# A minibinder at the surface of an Aha1-like protein

Our target is the activator of Hsp90 ATPase homolog 1-like protein from Sphingobacterium: MEKKFQHQIKENEVIITRTFEANKEQVWNAFTDSNILDEWWAPKPWKCNTKSQDFSVGGRWLYNMTGPNGEIHWSFMDYKEIDPQNYYLGVDGFCDESGNPSKDIPSSTWRNDFSFKDGECTVTSSCTYDSAETLKSYLDMGFLEGYEMGLNNLEALLKKQ

And here is our starting design, a minibinder of 85 residues: SLAEEILALIEEILARLREILAKADPGNTKARSMIEGAIARIQEFKGEEKEAEEEGDEERLEVLKADIFIYAHPQLALILEELRK

This is the structural model for those sequences.
Amino acid sequence: MEKKFQHQIKENEVIITRTFEANKEQVWNAFTDSNILDEWWAPKPWKCNTKSQDFSVGGRWLYNMTGPNGEIHWSFMDYKEIDPQNYYLGVDGFCDESGNPSKDIPSSTWRNDFSFKDGECTVTSSCTYDSAETLKSYLDMGFLEGYEMGLNNLEALLKKQ
Amino acid sequence: SLAEEILALIEEILARLREILAKADPGNTKARSMIEGAIARIQEFKGEEKEAEEEGDEERLEVLKADIFIYAHPQLALILEELRK
């Protein structure tokens, strides 16, 4: 478990690696197919609910997370680069129900790289904010813990396959 | 333990919010109010953690951990937005 999730901080970028006992296609699909993302992206008991997804360059994944007490938070991922099963790059942010981002809220740039070796798929996630201070604020507010919770949900989901 | 993990997260969030508040322009009353509100909400989570821990309610602690994370990030984003205006 601990070797499966590692991170490194470079100024305004955090680089996270996580391995899964699954093939690259399975893990790629889990990160890029909203029907699968809905099963693991939110930490339980929160639920991820996709409103729409256009998985193409210039497309958008629009979704929310709903909590047990009726809480709802909307988010988007704007896809900028896609090399199928190798990597994708996107801009992640918070928004309203219609997908209108807050104009002044900092967004982050995510890059996910997928590699396969010795029966394992490794996802290398690079998350970049506009400054080291912004990144530090998110790290201090539980960023790594939240992402690991989602990845643990994905690990459990993949074991059912 | 899960209770220790949640308390550590809460204290880290409080420390960061207090640091942000200390650096905020005294004249930016809206941003300061938002930060103070976030501190108050995180303190409420701290009370909820104590109650769940005393009752041995591990399921409630799991829910609480997720609730804290999901609250904190959007709230931080809104605070940073206001500070940058």
């Amino acid at each position: 478990m601990e070797k499966k999730f590692q991170h490194q901080i470079k100024e305004n970028e955090v680089i996270i690696t996580r391995t899964f006992e699954a093939n690259k296609e399975q893990v790629w699909n889990a990160f890029t197919d909203s029907n699968i993302l809905d099963e693991w992206w939110a930490p339980k008991p929160w639920k991820c609910n996709t409103k729409s997804q256009d998985f193409s360059v210039g497309g958008r994944w629009l979704y929310n997370m709903t909590g047990p007490n009726g809480e709802i938070h909307w988010s988007f991922m704007d896809y900028k680069e896609i090399d199928p099963q190798n990597y994708y790059l996107g801009v992640d942010g918070f928004c309203d129900e219609s997908g209108n981002p807050s104009k002044d809220i900092p967004s982050s740039t995510w890059r996910n790289d997928f590699s396969f070796k010795d029966g394992e798929c490794t996802v290398t996630s690079s998350c970049t904010y506009d400054s080291a201070e912004t990144l530090k604020s998110y790290l201090d507010m539980g960023f790594l813990e939240g992402y690991e919770m989602g990845l643990n949900n994905l690990e459990a989901l993949l074991k059912k396959q | 333990s899960l209770a220790e993990e949640i308390l550590a997260l809460i204290e880290e969030i409080l420390a960061r919010l207090r640091e942000i508040l200390a650096k905020a322009d005294p004249g930016n009353t809206k941003a300061r109010s938002m930060i103070e509100g976030a501190i108050a909400r995180i303190q409420e989570f701290k009370g909820e953690e104590k109650e769940a821990e005393e009752e041995g309610d591990e399921e409630r602690l799991e829910v609480l951990k997720a609730d804290i994370f999901i609250y904190a990030h959007p709230q931080l984003a809104l605070i940073l937005e206001e500070l940058r205006k």

The structures we'll discuss are computed, so take every effect on binding as a prediction rather than a measurement.

Let's get our bearings. One side of the site is a helical stretch of the target running from Glu133 to Met149. It offers the hydrophobic side chains of Tyr138, Met141 and Phe143, two glycines at 142 and 146, and the acidic Asp140 and Glu145. Target strands contribute His73 and Phe94, and loops supply Pro43 to Trp46, Asp104 to Pro106, and Asp130.

The binder meets this surface with two helices. Helix 1 lies beside the target's Ser137, Asp140 and Met141, while helix 3 runs the length of the site. In each trial we make one mutation in the best design so far, which I'll call the baseline, and compare the two.

## Along helix 3

We begin with Glu81Gly, and its predicted consequence is that binding improves greatly. Glu81, late in the binder's helix 3, rests against the target's Asp104 and Ile105. Glycine only brushes that loop, and elsewhere the binder's Phe69 picks up a contact with target Met149. Glycine usually costs a helix some stability, so my inference is that clearing a bulky, acidic side chain away from Asp104 is worth more than that cost. Gly81 joins the baseline.

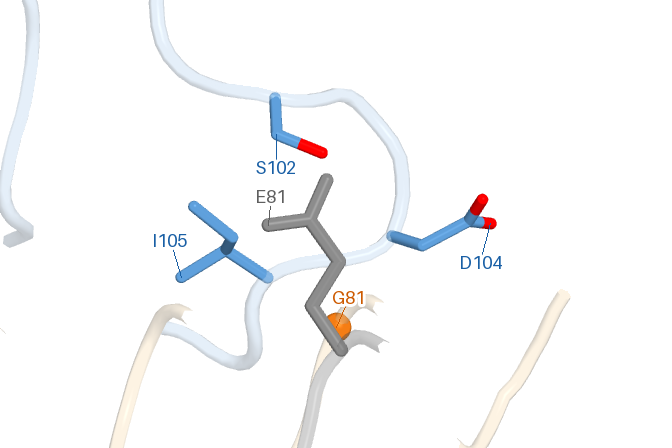
Glu81Gly, with the old side chain in gray, the new residue in orange, and the target's Ser102, Asp104 and Ile105 in blue. Each close-up shows one of several predicted models, with close polar atoms joined by dashes; some don't hold up in repeat predictions, and the text doesn't count them.

Predicted affinity after Phe69Glu stands far below that of the baseline. The binder's Phe69, earlier in helix 3, lies over the target's Gly142, Gly146 and Met149. With glutamate there, the binder cannot be placed reliably, so we have no new contacts to read. Probably this patch offers a charge nothing in return for the water it would lose. We keep the baseline.

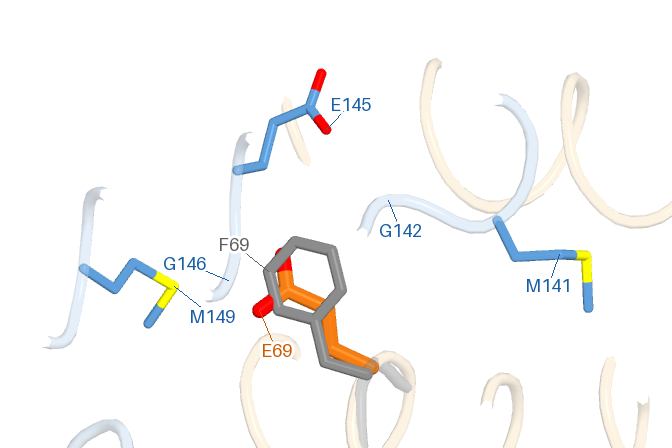
Phe69Glu beside the target's Met141, Gly142, Glu145, Gly146 and Met149.

## Helix 1 and the tip of helix 3

Honestly, the Leu9Phe mutant looks like a step backward in predicted binding. Leu9, on the binder's helix 1, only grazes the target's Met141 and Gly142, and phenylalanine settles against both. But other contacts shift: binder Ile70 loses touch with target His73, although two close approaches between acidic residues also disappear. Perhaps the ring nudges the whole binder, so that more contact locally means a poorer fit overall. Leucine stays.

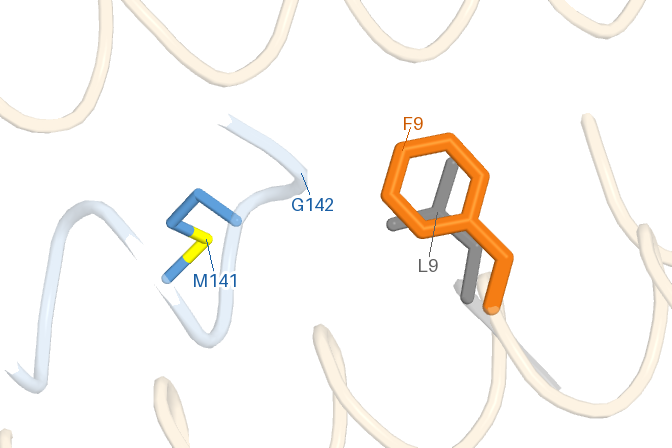
Leu9Phe with the target's Met141 and Gly142.

In silico, the Glu12Tyr variant's affinity declines sharply relative to the baseline. Glu12 of helix 1 leans on the target's Asp140, with its negative charge near both that residue and Glu145. You might expect a neutral replacement to help, yet the tyrosine variant has no dependable bound arrangement. Removing the charge is apparently not enough, and a rigid aromatic ring may fit this polar spot badly. We leave it behind.

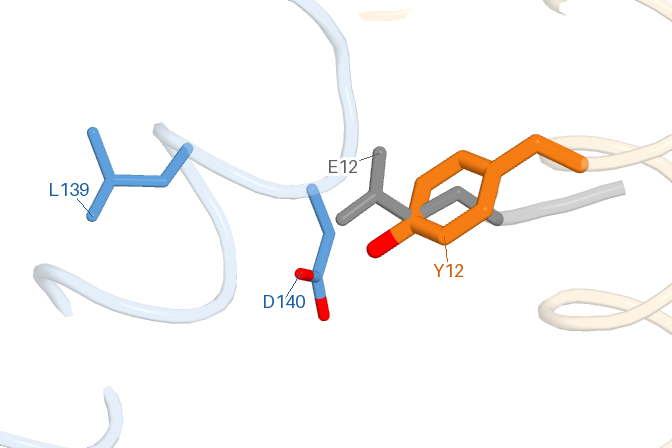
Glu12Tyr next to the target's Leu139 and Asp140.

Now it is Arg84Tyr whose consequences we follow: predicted binding worsens. At the tip of helix 3, the binder's Arg84 does three jobs on the target. It lies against Pro106, forms a salt bridge with Asp130 and hydrogen bonds to Thr134. Tyrosine holds no lasting contact, and binder Phe69 also slips off target Met149. The lost arginine interactions are the likely cause, and the baseline is unchanged.

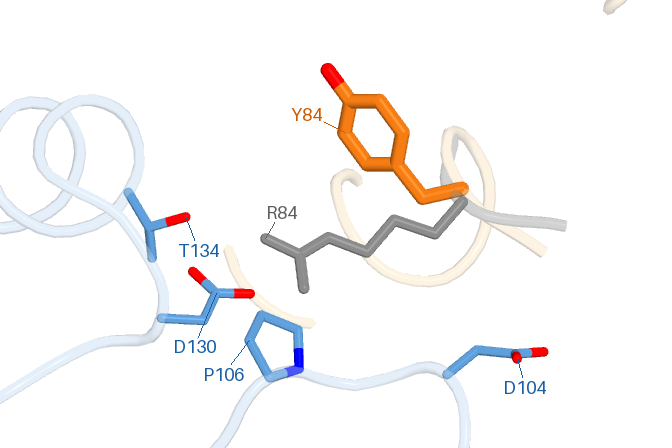
Arg84Tyr among the target's Asp104, Pro106, Asp130 and Thr134.

Computed affinity after Leu9Val stands below the baseline's. The shorter side chain gives up even leucine's light touch on the target's Met141 and Gly142. Binder Arg16 gains a hydrogen bond to the backbone of target Glu133, evidently without making up the difference. With a larger and a smaller residue both faring worse, I infer that leucine is about the size this position accommodates, and we retain it.

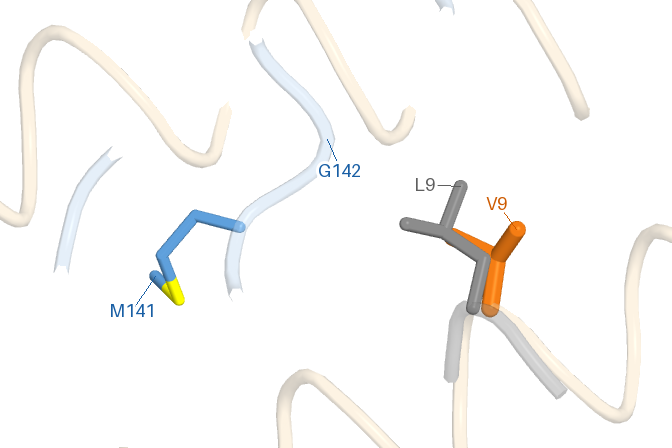
Leu9Val alongside the target's Met141 and Gly142.

Frankly, the Ile13His mutant looks like a big step backward in the predictions. Ile13 of helix 1 presses against the target's Met141, one greasy side chain on another. With histidine, no trustworthy complex emerges. A plausible reading is that a flat, polar ring cannot replace that hydrophobic contact, and that the binder's seating depends on it. Isoleucine remains.

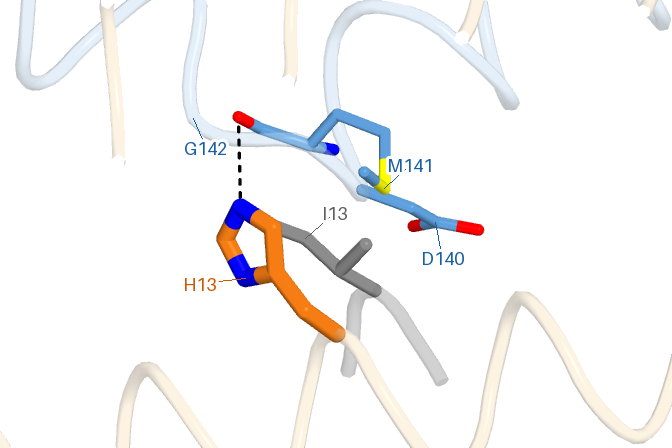
Ile13His near the target's Asp140, Met141 and Gly142.

## The middle of helix 3

In silico, the Phe69Val variant's affinity improves over the baseline. Valine still covers the target's Gly142 and Gly146, though it doesn't reach Met149 as phenylalanine does. Meanwhile binder Lys65 gains a contact with target Glu145, and binder Ile70 loses the one with target His73.

Why might that help? Glycines leave the target's backbone exposed, and a compact nonpolar residue may sit there more comfortably than a large ring, without the charge that glutamate brings. Notice that the same Ile70 contact disappears with Leu9Phe, so that loss alone doesn't decide an outcome. The baseline now carries Val69 and Gly81.

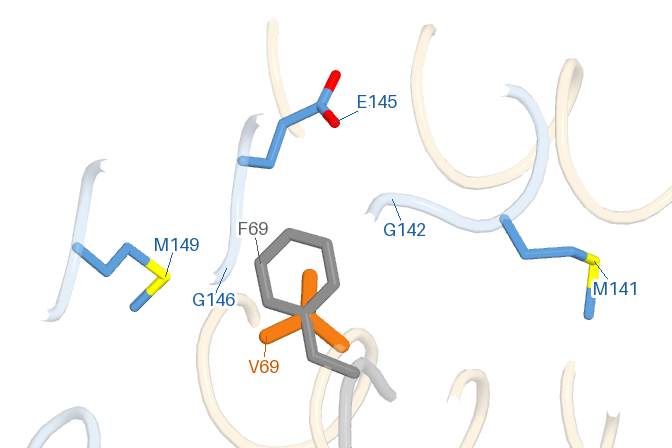
Phe69Val with the target's Met141, Gly142, Glu145, Gly146 and Met149.

For Asp67Glu, the modelled consequence is that binding holds. The binder's Asp67 hydrogen bonds to the target's Trp46. Glutamate, one carbon longer, only skims Trp46 and target Asn69. Since the bond goes at no clear cost, it probably contributes little, as is common where water can take over. With nothing gained, we stay with aspartate.

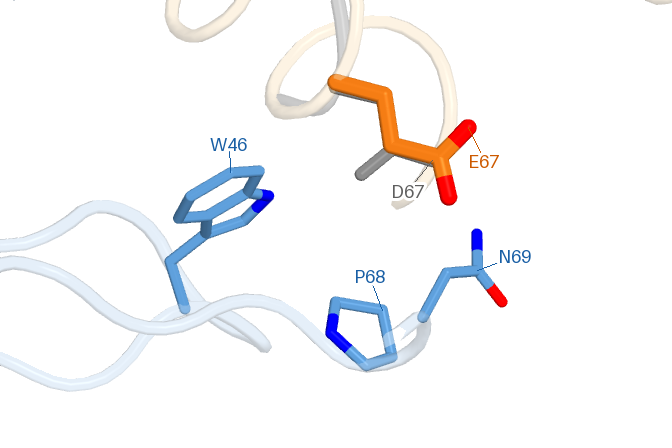
Asp67Glu beside the target's Trp46, Pro68 and Asn69.

Expected affinity after Leu76Ala falls below that of the baseline. The binder's Leu76 nestles against the target's Ser137, Tyr138 and Met141. Alanine keeps the latter two but loses Ser137, and the neighbouring binder Ala77 comes into contact with Tyr138. A methyl group presumably fills this space much less completely than leucine does, so Leu76 stays.

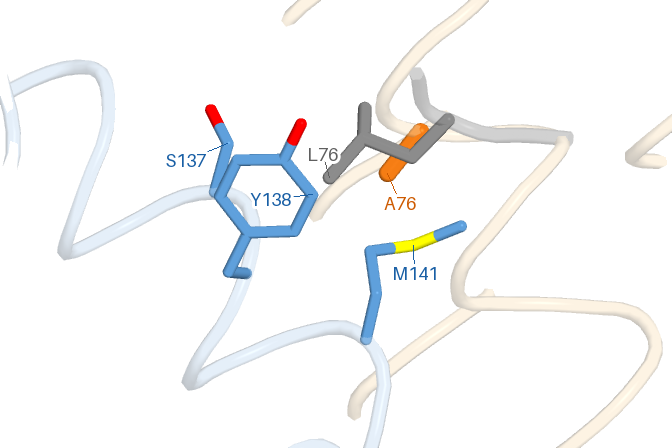
Leu76Ala with the target's Ser137, Tyr138 and Met141.

Honestly, the His73Phe mutant looks like a wash for predicted binding. The binder's His73 sits against the target's Tyr138 and Phe143, and phenylalanine keeps both while adding Phe94. Elsewhere, binder Val69 trades target Gly146 for Met149, and binder Ala77 and Lys85 reach target Tyr138 and Asp104, respectively. The contacts don't explain why those additions bring no benefit. We carry on with histidine.

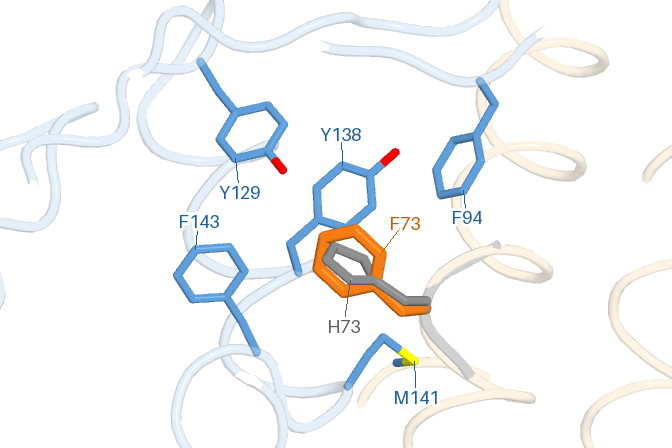
The binder's His73Phe among the target's Phe94, Tyr129, Tyr138, Met141 and Phe143.

## Around the target's Met141 and Asp130

In silico, the Leu17Val variant's affinity declines relative to the baseline. At this helix 1 position, both side chains touch the target's Met141, while farther off binder Lys65 loses its contact with target Glu145. Valine is shorter and, because it branches next to the backbone, less at home in a helix. Either might matter here, though the contacts don't settle it. We keep Leu17.

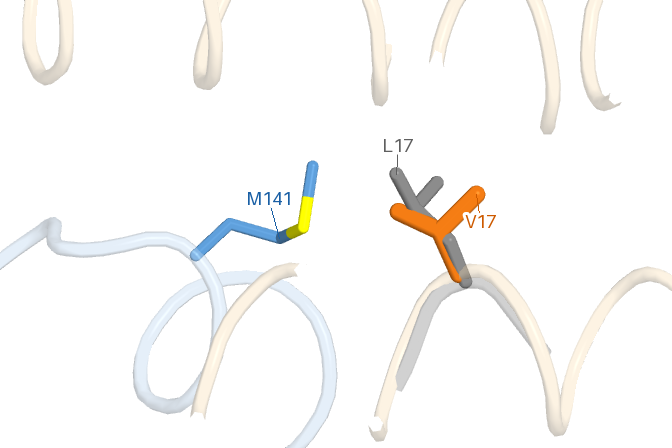
Leu17Val next to the target's Met141.

We turn to Arg84Ile, and the computed result is that binding worsens. Isoleucine makes only glancing contact with the target's Asp104, in place of arginine's hold on Pro106, Asp130 and Thr134. You might think a hydrophobic residue could at least keep the proline contact, but this one doesn't, which suggests that arginine's reach and polar tip work together. The mutation is dropped.

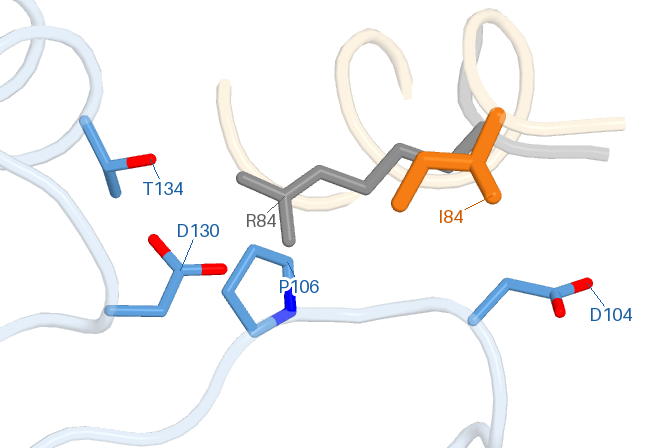
Arg84Ile with the target's Asp104, Pro106, Asp130 and Thr134.

Predicted affinity after Arg84Glu stands below the baseline's. Glutamate also just grazes the target's Asp104, and the salt bridge, hydrogen bond and proline contact are gone. A negative charge is an awkward neighbour for two aspartates, but the neutral replacements lose ground too, so the simplest inference is that the binder misses what arginine provides. Arg84 remains.

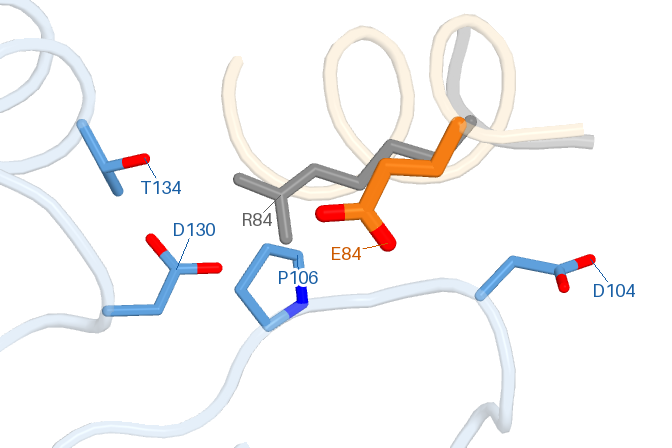
Arg84Glu near the target's Asp104, Pro106, Asp130 and Thr134.

To be candid, the Ile13Glu mutant looks like a major setback in modelled binding. In the baseline, Ile13 rests on the target's Met141; with glutamate, the binder's position becomes uncertain, just as it does with histidine. Both results point to a need for a nonpolar side chain here, and repulsion from target Asp140 may add to glutamate's trouble. We hold on to isoleucine.

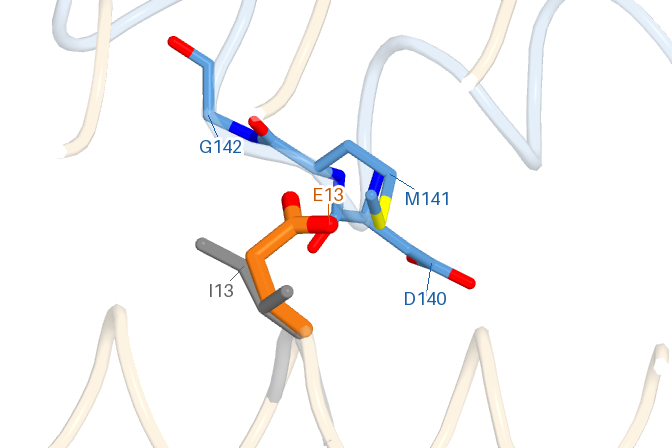
Ile13Glu, overlaid on the baseline's pose, with the target's Asp140, Met141 and Gly142.

In silico, the Glu12Arg variant's affinity improves over the baseline. The binder's Glu12 puts a negative charge close to the target's Asp140 and Glu145. Arginine keeps the contact with Asp140, forms a salt bridge with Glu145, and hydrogen bonds to the target backbone at Leu139 and Asp140. Recall that tyrosine also removes the acid and does far worse, so the gain seems to depend on what a long, flexible, positive side chain adds. Arg12 enters the baseline.

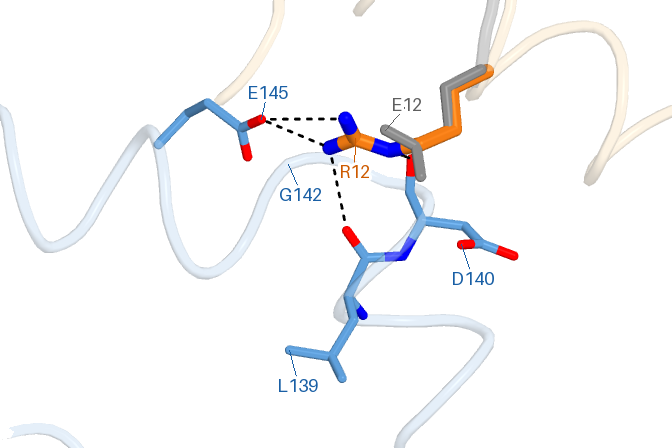
Glu12Arg beside the target's Leu139, Asp140, Gly142 and Glu145.

It is His73Arg that we consider now, and predicted binding holds. In this baseline the binder's His73 touches the target's Tyr138 and Phe143 and hydrogen bonds to the Phe143 backbone. Arginine keeps both neighbours and adds target Phe94, but loses the hydrogen bond, while binder Leu80 parts from Tyr138. The gains and losses may simply cancel, and histidine stays.

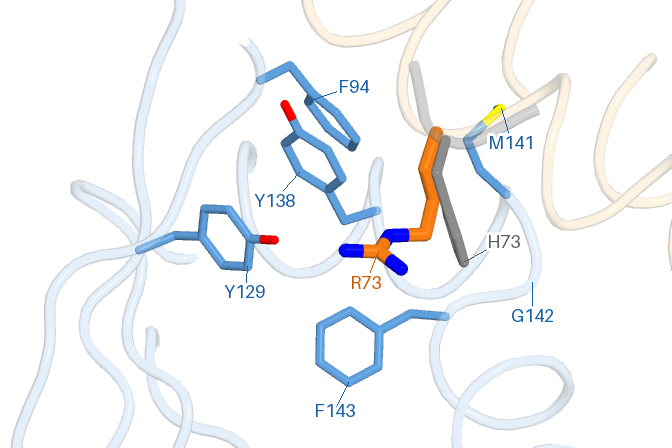
The binder's His73Arg with the target's Phe94, Tyr129, Tyr138 and Met141 to Phe143.

## The interface as a whole

The best design in this series carries Glu12Arg/Phe69Val/Glu81Gly. It is predicted to bind far better than the starting design, and its interface is modelled with confidence.

Here is its sequence: SLAEEILALIERILARLREILAKADPGNTKARSMIEGAIARIQEFKGEEKEAEEEGDEERLEVLKADIVIYAHPQLALILGELRK

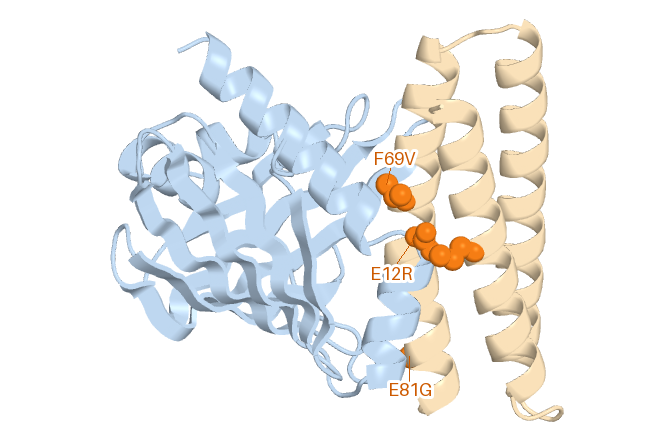
The whole complex, with the target in pale blue, the binder in pale orange, and Glu12Arg/Phe69Val/Glu81Gly marked by orange spheres.

So what does this target want from a binder? The predictions favor a hydrophobic cradle for its Met141, built from binder Ile13, Leu17, Ala72 and Leu76, with leucine at position 9 on the fringe. Polar or charged replacements at 13 are very costly, and shortening 17 or 76 also hurts.

They favor arginine at binder positions 12 and 84, where it can pair with the target's Glu145 and Asp130, respectively, and make hydrogen bonds as well. Binder Arg16 forms similar salt bridges with target Glu133 and Asp140, though no trial tests it. They also favor small residues at two spots on helix 3: a compact, nonpolar valine at 69 over the target's glycines, and glycine rather than glutamate at 81 beside its Asp104 loop.

There is latitude at binder position 67, which takes either acid, and at 73, where histidine, phenylalanine and arginine fare alike. What the predictions advise against is an acid at 12, 13, 69, 81 or 84, and a large aromatic ring at 9, 12, 69 or 84.